# An antibody Fv against FliS

The target was the flagellar secretion chaperone FliS from Bacillales: MAINNPYRTYQKQAVTTAKPEELTFMLYQGMVKFIRLSKMSLQNKNIEEAHSYNLRVQDILSELMVTLKQGNTIADHLLPIYDYMKYRLIEANLHKKLDLLEEVEGYAVELSETWSAAMKVNKTNN

The starting Fv, numbered sequentially along each chain, was: VH: EVQLVESGGGLVQPGGSLRLSCAASGYKFSFRFMHWVRQAPGKGLEWIGGIPMGPHHTIFSPKFKGRFTISADTSKNTAYLQMNSLRAEDTAVYYCARSEGLFRMLYWGQGTLVTVSS VL: DIQMTQSPSSLSASVGDRVTITCRASSSIFVFGLHWYQQKPGKAPKLLIYSDDKLASGVPSRFSGSRSGTDFTLTISSLQPEDFATYYCQQFTLARTFGQGTKVEIK

Here is the predicted structure of the unmutated complex.
């Protein structure tokens, strides 16, 4: 079982160079990556591997939710979405359902693209 | 073809209650957030809240928390809006909308009129 | 907290005109992005532009969207008779706040 929290590891590695919104973007990209790996593993009938990648995405979501509770106002609006994504990933592991992974992949991609676009505009405006 | 049908609108006295239904049909299984939006006569659109189609948290605009409750029955692809302690200012056409993905409200019903008359 | 202010509230224009509608977020809060909807009398809203500048399926290319910071713009390059409607912006965090609307009328 993965024992490192990707969010915490990511924060440590980025402490000198990344702003909080850039850390969030990198976590969204990590979710997309691990969901896609989970899908590939499931398609290849590597069930334990698929579950392991799925659990990594759940860990990212749990850390995003913990960070939200610590007072980021706009991020607090994301809590129900992260909670739902985690619920669907749990269902995907229980039922070995590729279509549930595809659903959550769609959410993660949408979050990643939306966040990236917003960061680009904020840099342009100072 | 995704179709959304609202029902349950009508005339109700102030202080009364009403439950609206939004039945969805004709879609491929994927992104399943349902939203309620209302529009008072001659006024703009006002988002009430939304729910994923499953046993989960409801997302509300702060204005409506407490008096209104959103729920869903996933076996029927139906979302509900329970409205309590209705006031004259709650008179509006109530739309349900289904998002494509998390954020865009792509599919809309035709609306159901709620009239709160004193 | 986040208010979206559309301008103008209404406008009169002729077929063939270039029409520009703006939407501004009232707060320094980070705005993910914005959708544009069209609504004709007695009809449900219809999605035109999503995520600032992406055209929804089936929407004519005369519609375009753009963003500069917290200022968002919907442009109709050559107004057609079917474009006379009310247009709403909607910012999308969780609140999904709509602007108050811009009515486009025949001059």
């Amino acid at each position: 079982m993965a024992i490192n929290n990707p969010y915490r590891t990511y924060q440590k590695q980025a402490v000198t160079t990344a702003k909080p919104e850039e850390l969030t973007f990198m976590l969204y990209q990590g979710m997309v990556k691990f969901i896609r790996l989970s899908k590939m593993s499931l398609q290849n009938k590597n069930i334990e591997e698929a579950h392991s990648y799925n659990l990594r995405v759940q860990d990212i979501l749990s850390e995003l939710m913990v960070t939200l509770k610590q007072g980021n106002t706009i991020a607090d609006h994301l809590l129900p979405i992260y909670d739902y994504m985690k619920y669907r990933l749990i269902e995907a592991n229980l039922h070995k359902k590729l279509d549930l992974l595809e659903e959550v992949e769609g959410y993660a991609v949408e979050l990643s693209e939306t966040w990236s676009a917003a960061m680009k505009v904020n840099k342009t405006n100072n | 073809e995704v179709q959304l049908v609202e029902s349950g609108g009508g005339l109700v006295q102030p202080g009364g209650s009403l439950r609206l239904s939004c039945a969805a049909s004709g879609y491929k299984f994927s992104f399943r957030f349902m939203h309620w939006v209302r529009q008072a006569p001659g006024k703009g659109l006002e988002w009430i809240g939304g729910i994923p189609m499953g046993p989960h948290h409801t997302i509300f605009s702060p204005k409506f928390k407490g008096r209104f409750t959103i729920s869903a029955d996933t076996s029927k692809n139906t979302a509900y809006l329970q409205m309590n302690s209705l006031r004259a200012e709650d008179t509006a056409v109530y739309y349900c909308a289904r998002s494509e993905g998390l954020f865009r409200m792509l599919y809309w019903g035709q609306g159901t009129l709620v009239t709160v008359s004193s | 907290d986040i208010q979206m202010t559309q301008s103008p509230s209404s406008l009169s224009a002729s077929v063939g005109d270039r029409v520009t509608i703006t939407c501004r977020a009232s707060s320094s809060i980070f705005v993910f992005g914005l959708h544009w909807y069209q609504q004709k009398p007695g009809k449900a809203p219809k999605l035109l532009i999503y995520s600032d500048d992406k055209l929804a399926s089936g929407v004519p290319s005369r519609f375009s969207g753009s963003r500069s910071g917290t200022d968002f713009t919907l442009t109709i390059s050559s107004l057609q008779p079917e474009d006379f409607a009310t247009y709403y912006c909607q910012q999308f965090t969780l609140a999904r706040t709509f602007g108050q609307g811009t009515k486009v009328e025949i001059k």

Every structure and binding outcome here came from prediction, and none was measured at the bench.

## CDR-H3 and the aromatic contacts

Let's begin with VH L102E and F103M. Computationally, the binder carrying them bound far less favorably than the parent sequence. In CDR-H3, L102 had rested against FliS I81, Y107, E110 and L111, and both original residues had hydrogen-bonded to E110 through their backbones. The variant had no reliable pose, but I suspect a carboxylate suited neither that greasy patch nor its acidic neighbor.

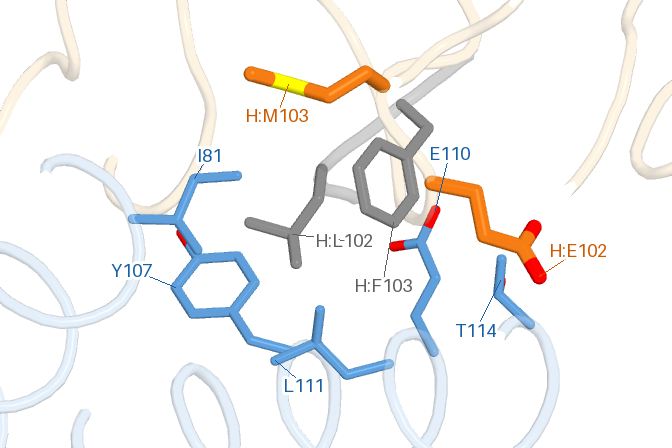
VH L102E and F103M overlaid on the parent pose near FliS I81, Y107, E110 and L111, with old side chains gray, new ones orange and target residues blue. These views use one predicted model apiece and draw its polar contacts as dashes; the text goes by what most predictions agree on, which may be fewer bonds.

Here's my read on VH F33L with L102Y: probably a large loss in predicted affinity. F33, in CDR-H1, had leaned on FliS Y84. One aromatic contact was trimmed while a bulky ring replaced the leucine, and with no dependable pose, either could have been responsible.

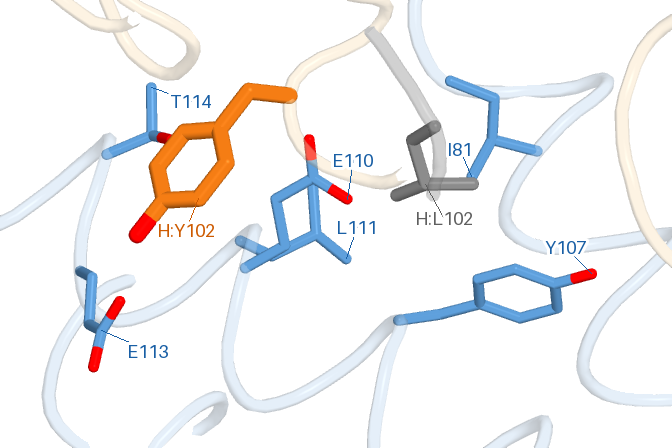
VH L102Y overlaid on the parent pose near FliS I81, Y107, E110 and L111.

VH F31L with VL F32Y seemed inconsequential for predicted binding. In CDR-L1, tyrosine kept phenylalanine's contacts with FliS L78, T114 and W115, reached I74 and hydrogen-bonded to Y28. But VH 31, in CDR-H1, let go of FliS Y107, and VL L94 left H77. Gains and losses may have canceled.

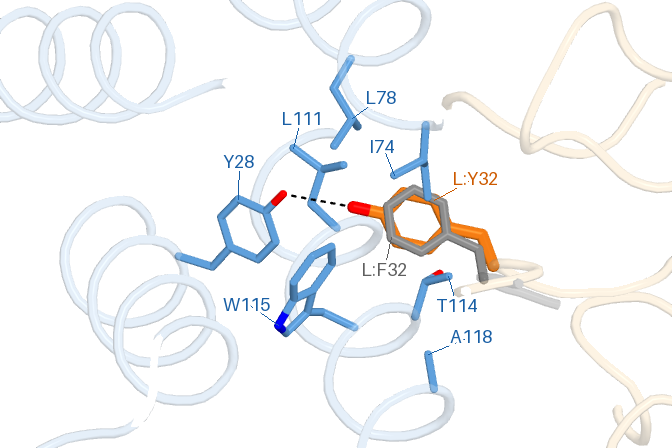
VL F32Y among FliS Y28, I74, L78, T114 and W115.

## CDR-L3 and the CDR1 loops

The VL T93S and L94S variant was predicted to bind more tightly, and it became the parent sequence. In CDR-L3, L94 traded FliS H77, L78 and I81 for a serine contact with T73, while position 93 went from grazing I74 to grazing H77 too. Those contacts hardly explain a gain; perhaps smaller side chains let the loop settle.

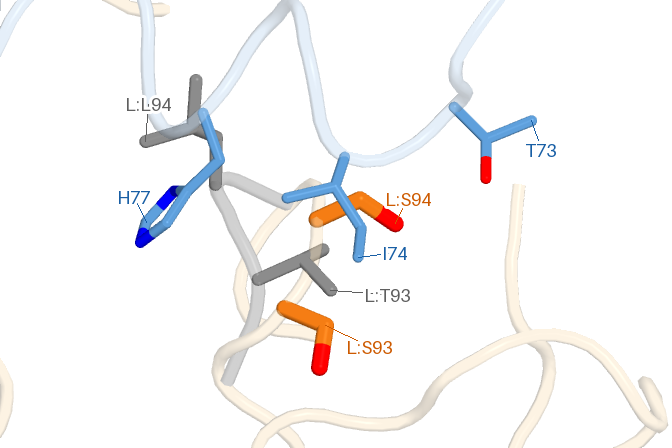
VL T93S and L94S near FliS T73, I74 and H77, with the old binder laid onto the new pose.

In the model, the binder carrying VH R32S and VL V31N bound less favorably than its parent. VH R32 had sat near the like charge of FliS R88, and VL V31 had only brushed A118 and N122. Neither looked valuable, yet the variant found no convincing pose, and the old contacts don't tell us why.

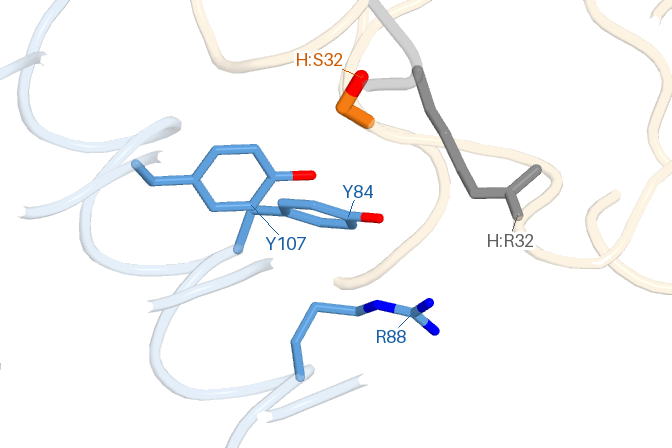
VH R32S near FliS Y84, R88 and Y107.

My read on VH F31R with VL F32L was a probable gain in computed affinity, and both were carried forward. VH F31 had by now no stable contact, whereas R31 made a backbone hydrogen bond to FliS Y84, despite lying near R88. VL L32 kept T114 and W115 but released L78. Elsewhere, VL S93 settled against I74 and VH R32 moved away from R88, so small adjustments may have added up.

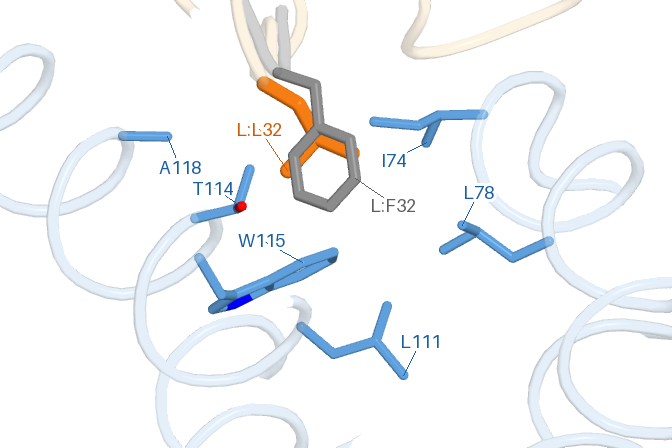
VL F32L near FliS L78, T114 and W115.

## VH 31 and the CDR3 loops

Together, VH R31H, G101D and F103Y appeared strongly unfavorable to predicted binding. In the parent, R31 bonded to FliS Y84, G101 skimmed Y107 and E110, and F103 nestled against I81, E110, L111 and T114. No trustworthy pose emerged. An aspartate beside E110 might have been repelled, though this trial couldn't separate the three mutations.

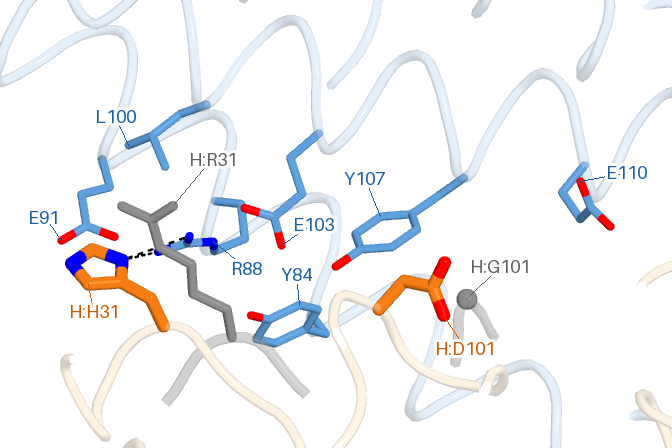
VH R31H and G101D near FliS Y84, R88, Y107 and E110.

The variant with VH R31Y, VH L102N and VL S94W was expected to bind much less tightly. It made the leucine facing FliS I81 and L111 polar, replaced the arginine by Y84, and put a large ring where serine now touched H77. The model couldn't place it with confidence; lost hydrophobic contact and crowding were both plausible.

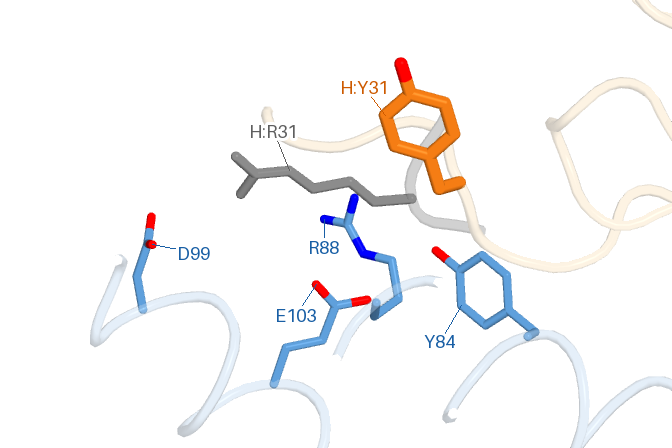
VH R31Y overlaid on the parent pose near FliS Y84 and R88.

With VH G101Y and VL A95D, computed binding was far poorer than the parent's. The tyrosine lay against FliS G106, Y107 and E110, more than glycine had managed, but VL 95 lost its backbone hydrogen bond to H77. The pose shifted, separating VH H57 from D83, L102 from I81 and F103 from E110. That disruption may have outweighed the new packing.

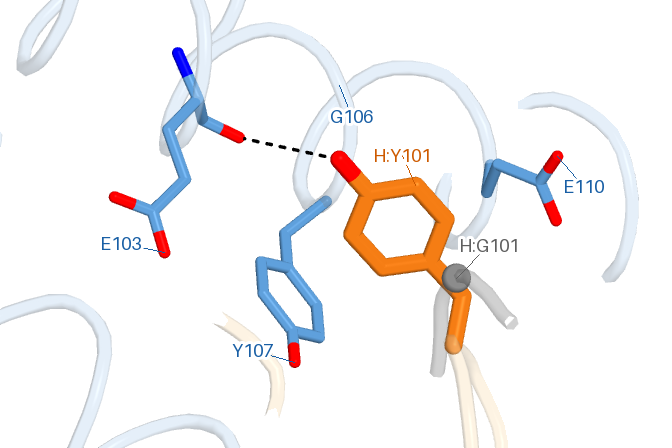
VH G101Y beside FliS G106, Y107 and E110.

I read VH R31Y with F103L as a probable loss in predicted affinity. Y31 reached FliS Y107 but gave up the bond to Y84. L103 merely grazed I81, where phenylalanine had also covered E110, L111 and T114. A new salt bridge from VH R104 to E110 and a backbone bond from VL S94 to H77 apparently didn't compensate.

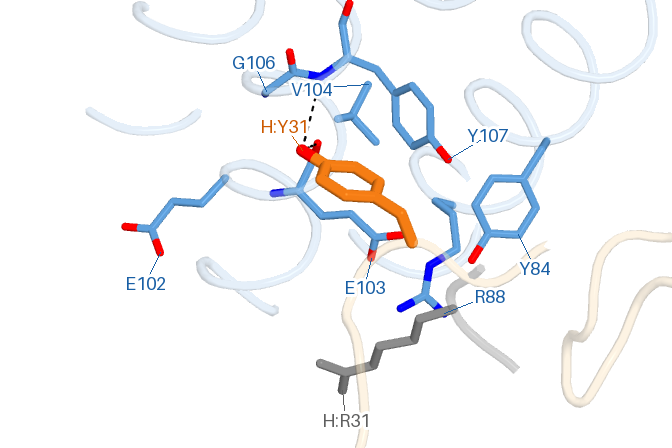
VH R31Y near FliS Y84, R88 and Y107.

VH L102D with VL S94T looked very unfavorable to modelled binding. The change beside FliS H77 added only a methyl group, while the other put a negative charge where leucine had met I81, Y107, L111 and acidic E110. Without a credible pose I can only infer, but every trial replacing that leucine had gone badly.

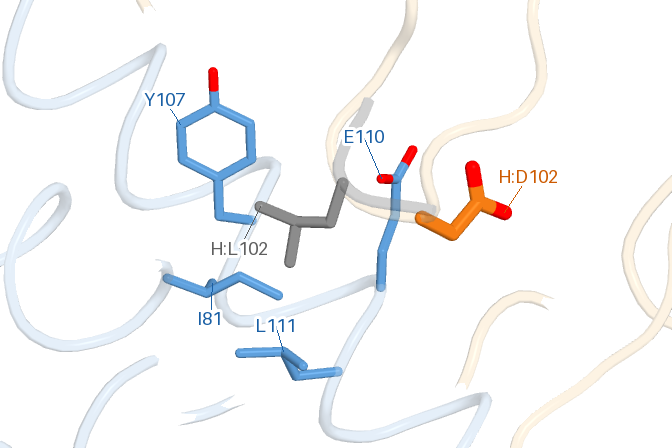
VH L102D near FliS I81, Y107, E110 and L111.

## CDR-H2 and its neighboring loops

The VH R31S, F33Q and H57R variant was predicted to hold FliS less tightly. S31 preserved the backbone bond to Y84, but Q33 only brushed P80 and I81, where phenylalanine had pressed on I81 and Y84. In CDR-H2, position 57 abandoned P80 and its hydrogen bond to D83 for L79. The pose moved, and CDR-H3 lost packing even as R104 paired with E110. Perhaps the ring at 33 had steadied things.

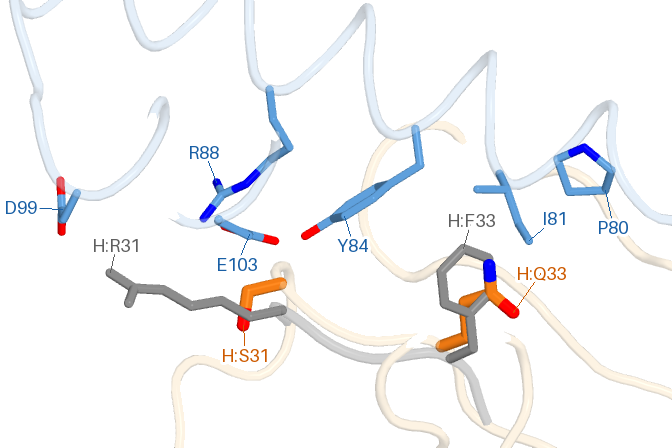
VH R31S and F33Q near FliS P80, I81, Y84 and R88.

Computationally, the binder carrying VH H57Y and VL A95H bound comparably to the parent sequence, which stayed in place. Y57 spread over FliS L79, P80 and D83 without histidine's hydrogen bond, and VL 95 lost its bond to H77. Broader packing may have offset the missing bonds.

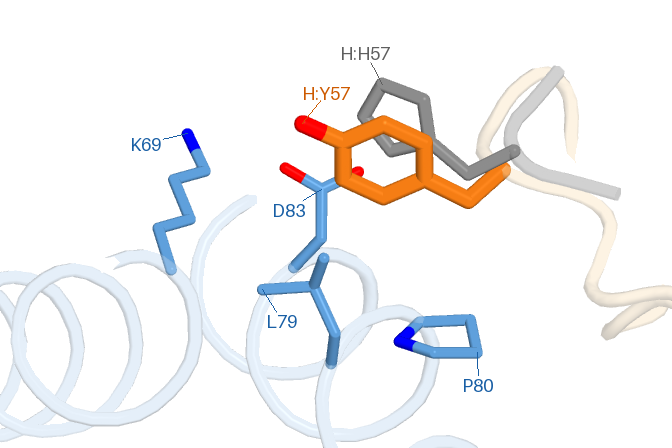
VH H57Y beside FliS L79, P80 and D83.

My take on VH F103Y with VL S94N was a probable steep drop in predicted affinity. It added a hydroxyl to the ring lying against FliS I81, E110, L111 and T114, and enlarged the serine by H77. No well-defined pose remained, so crowding between these loops and the target was only a guess.

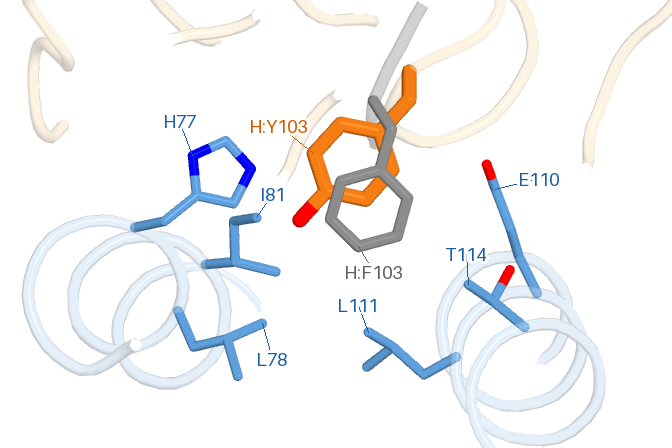
VH F103Y near FliS H77, I81, E110, L111 and T114.

VH P55N, H57R and G101Y seemed favorable to predicted binding, and all three entered the parent sequence. N55 exchanged proline's contact with FliS Y87 for a hydrogen bond to D83, and R57 turned histidine's bond to D83 into a salt bridge. Y101 covered G106, Y107 and E110, and VH R104 paired with E110. L102 moved toward T114, giving up I81, Y107 and its bond to E110. Notice that H57R and G101Y had both appeared in losing trials, so their company evidently mattered.

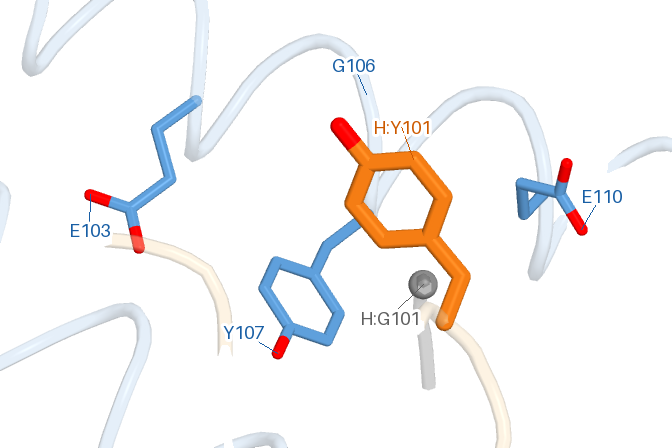
VH G101Y against FliS G106, Y107 and E110.

## Around FliS H77 and Y107

The variant with VH F103Y and VL R96I was predicted to bind much more tightly, and it was carried forward. F103 had been touching only FliS I81; tyrosine kept that, packed against H77 and hydrogen-bonded to its backbone. In CDR-L3, I96 also met H77, where arginine had made no lasting contact, and VH R32 gained Y84 and E103. F103Y had been part of two heavy losses, so its hydroxyl may have needed the rearranged CDR-H3, the smaller uncharged neighbor, or both.

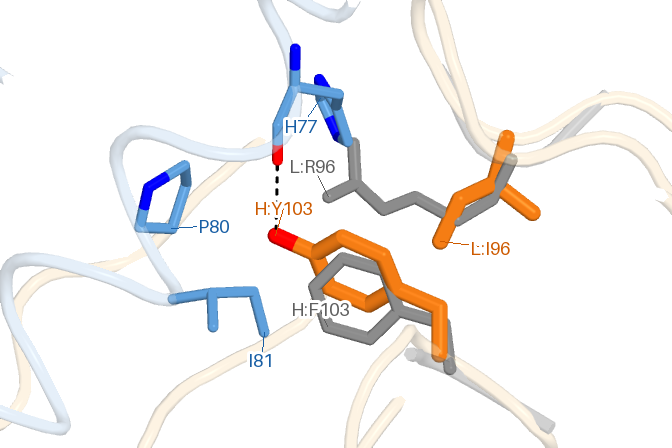
VH F103Y and VL R96I around FliS H77, P80 and I81.

In the model, the binder carrying VH Y101F and VL I96F bound less favorably than its parent. F96 still touched FliS H77, but F101 left G106 and added I81, M85 and L111. The pose shifted, with VH R31 gaining a salt bridge to D83 and R32 losing E103. Without its hydroxyl, the ring may have slid toward greasier surface and pulled the binder along.

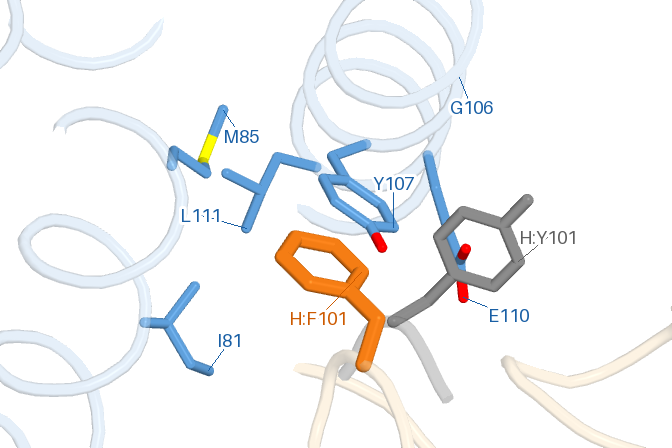
VH Y101F among FliS I81, M85, G106, Y107, E110 and L111.

## What FliS wants from a binder

The best design combined VH F31R, P55N, H57R, G101Y and F103Y with VL F32L, T93S, L94S and R96I. It was predicted to bind far better than the start, with a confidently modelled interface.

Its sequence was: VH: EVQLVESGGGLVQPGGSLRLSCAASGYKFSRRFMHWVRQAPGKGLEWIGGIPMGNHRTIFSPKFKGRFTISADTSKNTAYLQMNSLRAEDTAVYYCARSEYLYRMLYWGQGTLVTVSS VL: DIQMTQSPSSLSASVGDRVTITCRASSSIFVLGLHWYQQKPGKAPKLLIYSDDKLASGVPSRFSGSRSGTDFTLTISSLQPEDFATYYCQQFSSAITFGQGTKVEIK

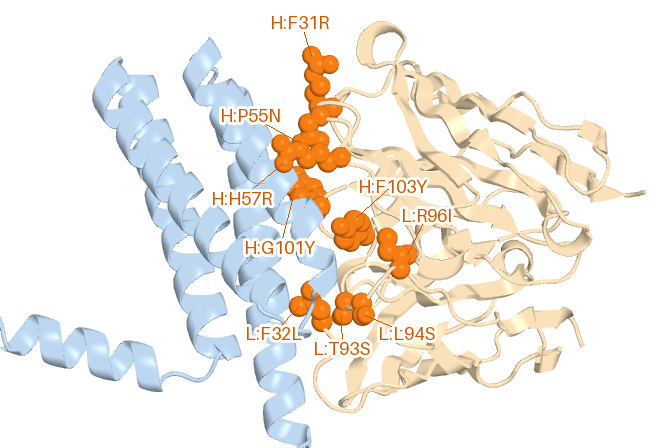
The final complex, with FliS pale blue, the binder pale orange and side chains differing from the start as orange spheres.

Mutations always came in groups, so no single one earned the credit. The predictions favored a hydrophobic center: leucine at VH 102 against FliS L111 and T114, with aromatic rings at VH 33 over P80 and Y84 and at VH 101 over Y107. On the VL side, F30 and L32 covered the surface around FliS W115.

At FliS H77, they favored tyrosine at VH 103 together with isoleucine at VL 96, alongside small residues at VL 93 to 95, with backbone hydrogen bonds from 93 and 95. For the target's acids, they favored positive or polar partners: VH N55 and R57 for D83, R32 for E103, and R104 for E110.

They argued against replacing VH L102 or F33, adding acids to the CDR3 loops, and enlarging VL S94. Above all, they favored judging a side chain with its neighbors, since the same tyrosines appeared in both predicted gains and heavy losses.